# Swapping nanobody loop residues against a STAS/SEC14 protein

The nanobody covered a patch of strand, loop and helix that mixed charged and nonpolar side chains. This surface belonged to the target, a STAS/SEC14 domain-containing protein from a Gemmatimonadota bacterium.

Target sequence: MPFVTIYRPDGVFLGTGSGVITAEQWIEEAKKLYADPRFVEPTRVLWDLRDATFEWPGTSLDAEVEFVRPERTQGRGRVATVVSTDLAFGVGRMFALKASQLEFEARVFREWAPAVEWIEEEF

Starting nanobody: QVQLAESGGGLVQPGGSLRLSCSASGGRFSRYGFGWYRQAPGKQRELVASISLGISTTTNYADSVKGRFTISRDNVEKRVYLEMNNLKPEDTAVYYCNADSISGNYWGQGTQVTVSS

All structures and outcomes were computed rather than measured, with each change in binding reflecting how a structure prediction rated the interface. Residues are numbered sequentially along each chain, not by an antibody scheme.

Every swap lay in one of the nanobody's binding loops, CDR1, CDR2 or CDR3. Each variant was built on and compared with the parent, the best design so far, and its swaps were carried forward only if the predicted effect was positive.

## 1. Y32W, D100E and I102V

Combining Y32W in CDR1 with D100E and I102V in CDR3 had a negative predicted effect. In the parent, Y32 grazed target P9 and D10, D100 formed a salt bridge with target R8, and I102 nestled against target R8, L46, W112, V116 and E120. The variant could not be placed reliably. A longer acid or a smaller hydrophobic group may have fitted poorly, but no swap was isolated.

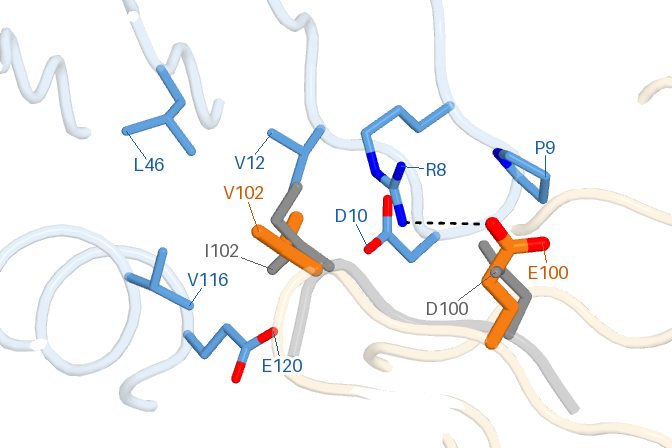
I102V and D100E near target R8, L46 and V116, with old side chains in gray, new ones in orange and target residues in blue. Only one of the repeated predictions is pictured each time, with dashes for its possible hydrogen bonds; some don't hold up in repeat predictions, and the text doesn't count them.

## 2. I102D

For I102D alone, the predicted effect was negative. Isoleucine had rested on a largely nonpolar patch that included target L46, W112 and V116. No dependable pose emerged for aspartate, but burying a negative charge there, beside target E120, would plausibly be costly.

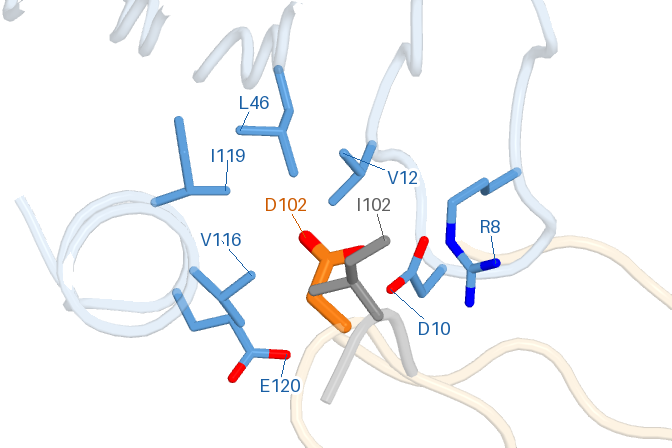
I102D laid onto the parent's pose, near target L46, V116 and E120.

## 3. L53M, S56D and S101T

L53M and S56D in CDR2, with S101T in CDR3, gave a negative predicted effect. The backbone of L53 had hydrogen-bonded to target Y7 and P9, and that of S101 to target R8, while S56 only brushed target R38. New side chains can disturb backbone bonds by reshaping a loop, although the variant's placement was too uncertain to show this.

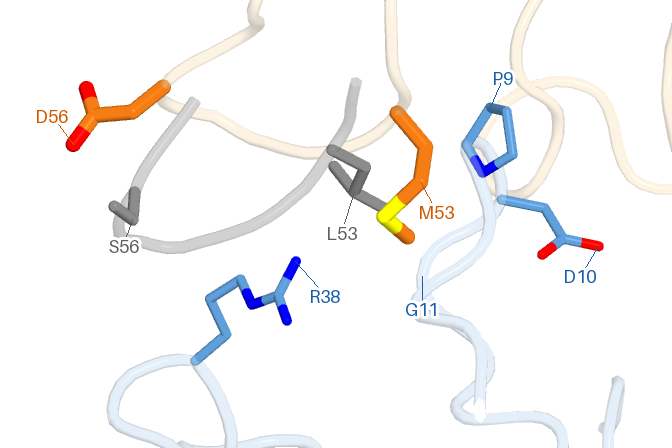
L53M and S56D with target P9, D10, G11 and R38.

## 4. S52N

The CDR2 swap S52N had a positive predicted effect, and this variant became the parent. Asparagine lay against target P9, just as serine had. The gain appeared in CDR3, where S101 acquired a hydrogen bond to target E120. The larger side chain may have subtly reseated the nanobody, which is a reason to inspect contacts beyond the swapped residue.

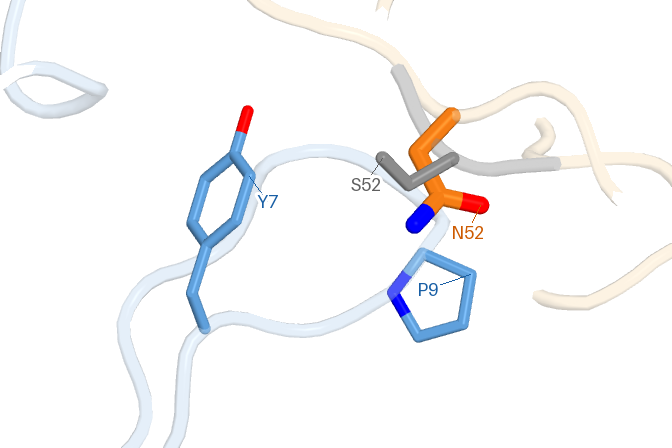
S52N beside target Y7 and P9.

## 5. R31Y, G54S and S103H

With one swap in each loop, R31Y, G54S and S103H, the predicted effect was negative. R31 had hydrogen-bonded to the backbone of target D10 and leaned on target R44 and E122. G54 had skimmed target V40, and S103 had hydrogen-bonded to target E120.

The variant adopted a different pose: Y31 met target D86 and L87, H103 grazed target R110, and S54 had no consistent partner. These new contacts apparently did not make up for the original ones.

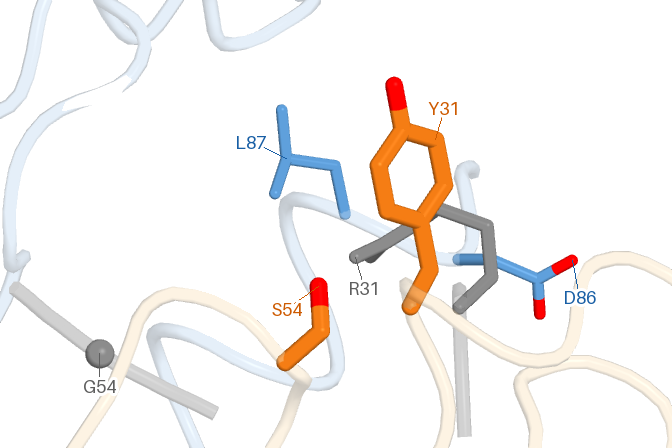
R31Y and G54S with target D86 and L87, the parent laid onto the new pose.

## 6. R31K, N52L and L53M

The predicted effect of R31K, N52L and L53M together was negative. In the parent, all three positions engaged one target loop, with N52 against target P9, L53 bonded to its backbone, and R31 bonded to the backbone of target D10. Lysine keeps arginine's charge but not its hydrogen-bonding geometry. That may have mattered, though without a trustworthy pose the cause stayed open.

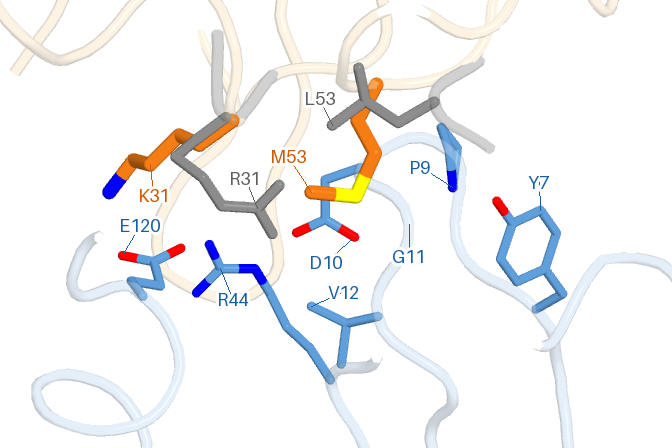
L53M and R31K laid onto the parent's pose, near target P9, D10 and R44.

## 7. N52P, L53R and I102L

A variant carrying N52P, L53R and I102L had a negative predicted effect. N52 and L53 had sat against target P9 and D10, and I102 against a patch including target V12, L46 and V116. The new contacts could not be assigned. Proline restricts the backbone and arginine adds charge, so the CDR2 swaps were chemically more drastic than I102L, but their effects could not be separated.

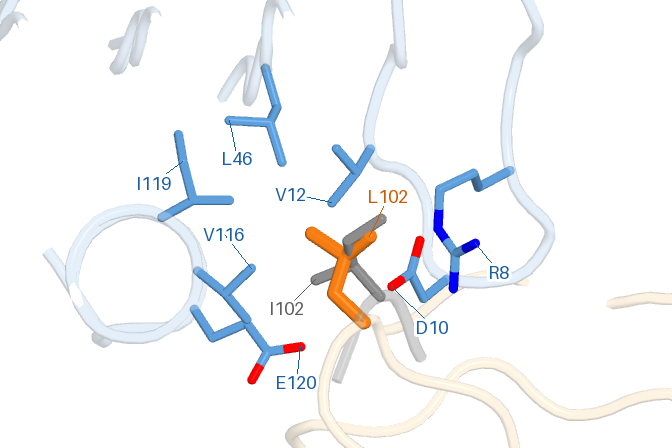
I102L among target R8, V12, L46 and V116.

## 8. L53P, G54K and S103M

For L53P, G54K and S103M, the predicted effect came out negative. L53 had shared a backbone hydrogen bond with target P9, G54 had lightly touched target V40, and S103 had bonded to target E120. No convincing pose was found. Proline lacks a backbone NH, lysine allows fewer backbone shapes than glycine, and methionine lacks serine's hydroxyl, so any of them could have contributed.

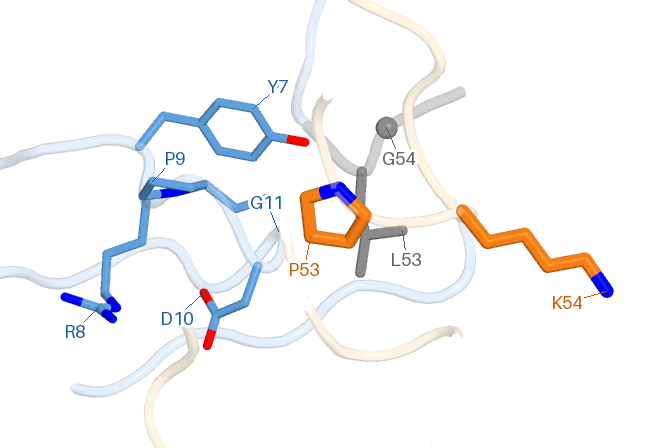
L53P and G54K laid onto the parent's pose, along target Y7 to G11.

## 9. R31G, N52I and G54S

R31G, N52I and G54S produced a strongly negative predicted effect. Glycine removed the side chain that had reached target D10, R44 and E122, while the other swaps altered CDR2 near target P9 and V40. Losing the arginine was a plausible cause, but the variant's position was unresolved and the swaps came together.

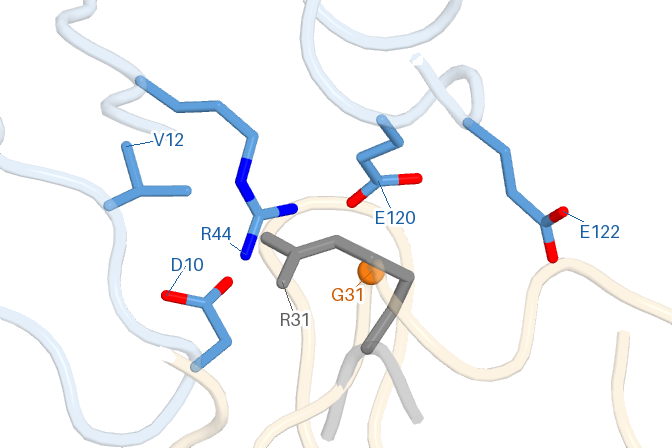
R31G with target D10, R44, E120 and E122.

## 10. G33A, I55P and I102L

Together, G33A in CDR1, I55P in CDR2 and I102L in CDR3 had a positive predicted effect, and all three passed into the parent. A33 rested on target P9, which glycine had hardly reached. P55 lay against target R38, whereas isoleucine had met target V40.

L102 kept the packing against target R8, V12, L46 and V116 and the backbone bond to target D10. It no longer packed against target W112 or E120, but gained a backbone bond to the latter. Nanobody D100 also lost its close approach to the like-charged target D10.

Better packing and less repulsion may both have helped. Because I102L also appeared in variant 7, its value could not be judged apart from its companions.

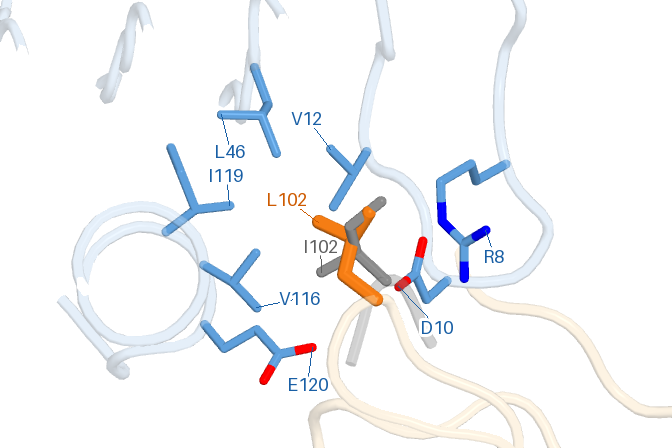
I102L with target D10, V12, L46, V116 and E120.

## 11. R31H, D100L and S101N

The predicted effect was strongly negative for R31H, D100L and S101N. R31 had bonded to the backbone of target D10, D100 had paired with target R8, and S101 had bonded to target R8 and E120. Leucine cannot form a salt bridge, and disturbing several polar links at once probably added to the cost. The variant had no reliable pose in which to check this.

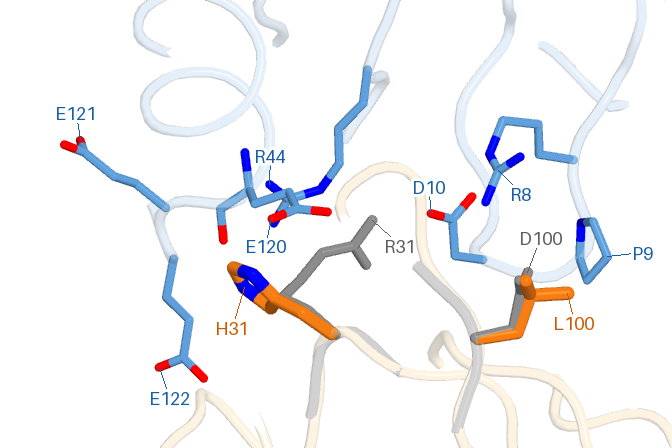
D100L and R31H laid onto the parent's pose, near target R8, D10 and R44.

## 12. R28G, A33V and L102N

Introducing R28G and A33V in CDR1 with L102N in CDR3 had a large negative predicted effect. R28 had formed a salt bridge with target E117, A33 had touched target P9, and L102 had covered the nonpolar patch. The new arrangement was uncertain. Glycine gave up the charge pair and valine may have crowded target P9, while asparagine, like aspartate earlier, seemed ill suited to that patch.

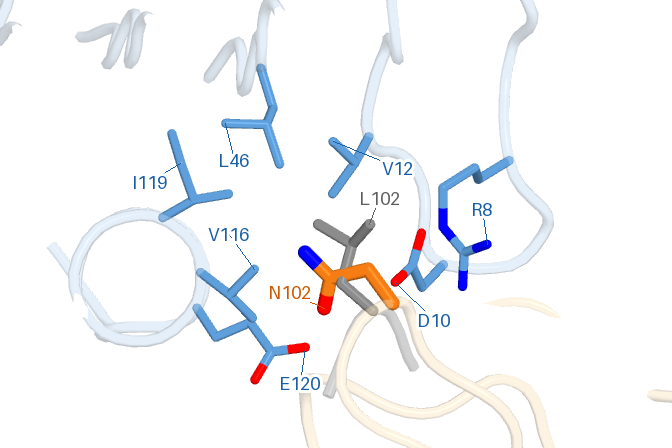
L102N laid onto the parent's pose, among target V12, L46 and V116.

## 13. R28T, R31Q and G54Y

With R28T, R31Q and G54Y, the predicted effect was sharply negative. R28 had engaged the acidic target residues E117, E120 and E121, and R31 had reached target D10 and R44. G54 had just grazed target Y7. No credible placement emerged, leaving lost positive charge and tyrosine's bulk as possible explanations.

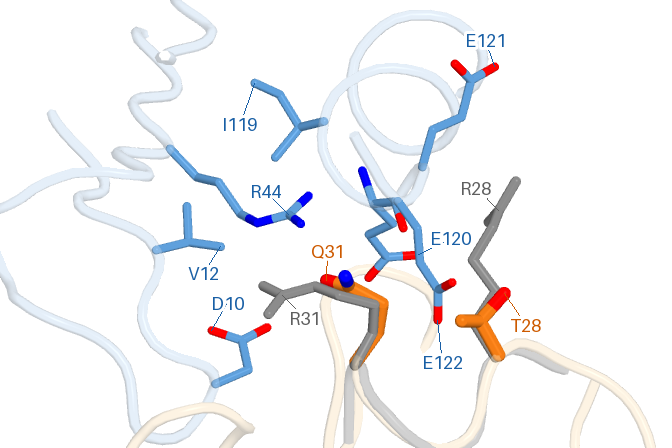
R31Q and R28T laid onto the parent's pose, near target D10, R44, E120 and E121.

## 14. Y32L, S56P and S103R

Y32L, S56P and S103R yielded a positive predicted effect, making this variant the parent. Positions 32 and 56 had no lasting contact with the target before or after. Where S103 had hydrogen-bonded to target E120, R103 formed salt bridges with target E117 and E120 and lay along target V116 and E120.

Nanobody R31 also gained packing against target E120, although S101 and L102 lost their hydrogen bonds to it and P55 left target R38. Arginine's long, positive side chain suited this acidic helix and was the likeliest contributor, but the other swaps may have helped by shaping their loops.

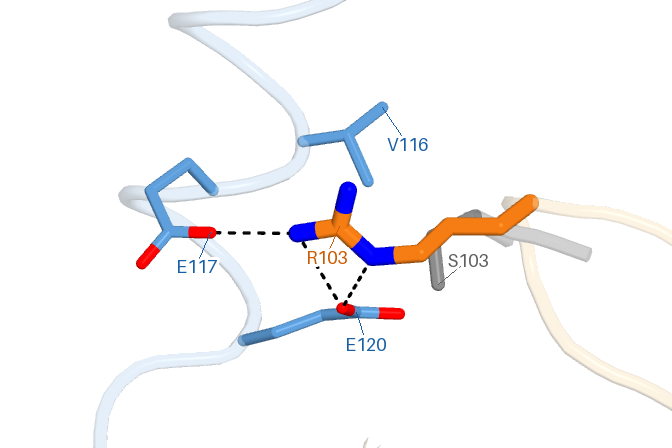
S103R beside target V116, E117 and E120.

## 15. R31L, S101T and R103S

R31L and S101T, joined by the reversal R103S, had a strongly negative predicted effect. Leucine could not reproduce R31's side-chain bond to the backbone of target D10, nor could serine keep the salt bridges to target E117 and E120. Threonine added a branch where the backbone had bonded to target R8. These changes plausibly explained the result, though the variant could not be positioned with confidence.

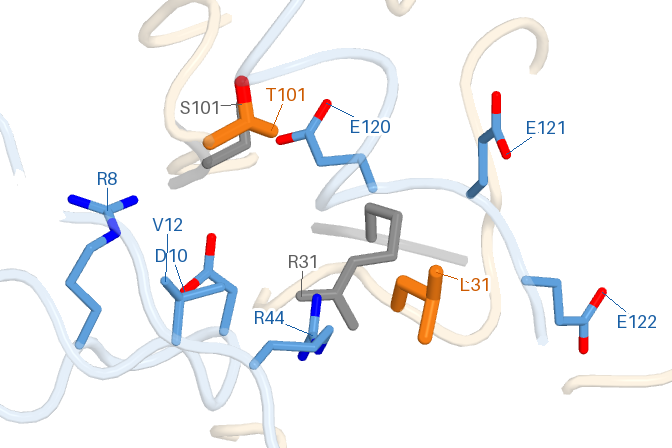
R31L and S101T with target R8, D10, R44 and E120.

## 16. R31H

On its own, R31H had a negative predicted effect. Histidine kept the packing against target E120 and hydrogen-bonded to its backbone and to target E122. However, it gave up the contacts with target D10 and R44, and nanobody S30 lost its bond to target E122. Arginine's reach thus appeared to be worth more than relief from the like charge of target R44.

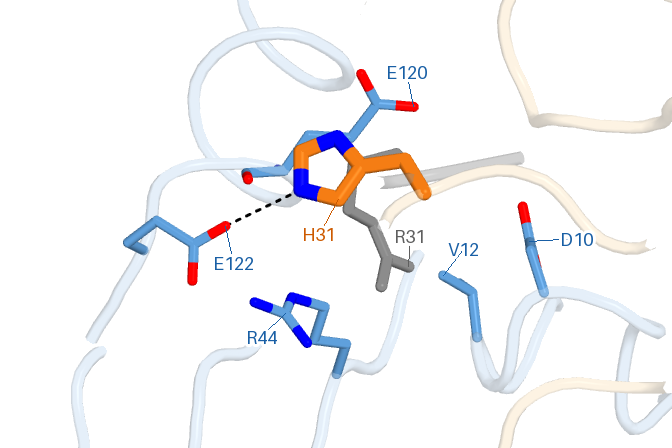
R31H near target D10, R44, E120 and E122.

## The final design

Variant 14 was the best overall, carrying Y32L, G33A, S52N, I55P, S56P, I102L and S103R. Relative to the start, their combined predicted effect was strongly positive, and the interface was modelled with moderate confidence.

Final nanobody: QVQLAESGGGLVQPGGSLRLSCSASGGRFSRLAFGWYRQAPGKQRELVASINLGPPTTTNYADSVKGRFTISRDNVEKRVYLEMNNLKPEDTAVYYCNADSLRGNYWGQGTQVTVSS

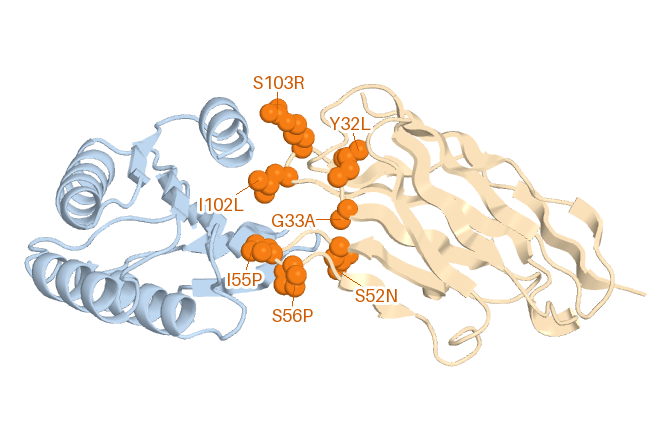
The whole final complex, with the target in pale blue, the nanobody in pale orange and side chains that differ from the start as orange spheres.

## What this target wants from a binder

In CDR3, the predictions favored leucine or isoleucine at 102 against target V12, L46 and V116. Complementary charges flanked it, with aspartate at 100 for target R8 and arginine at 103 for target E117 and E120. In CDR1, they favored arginine at 28 for target E117 and arginine at 31 to reach the backbone of target D10.

Around target P9, the preferred nanobody had alanine at 33, asparagine at 52 and leucine at 53, whose backbone supplied a hydrogen bond. Prolines were accommodated at 55 and 56, whereas variants with proline at 52 or 53 fared worse.

The predictions argued against an acidic or polar residue at 102, replacing R31, and removing the salt bridges. Every variant that replaced G54 or S101 also lost ground, though always alongside other swaps. Only S52N, I102D and R31H were tested alone, so the preferences at those positions had the most direct support.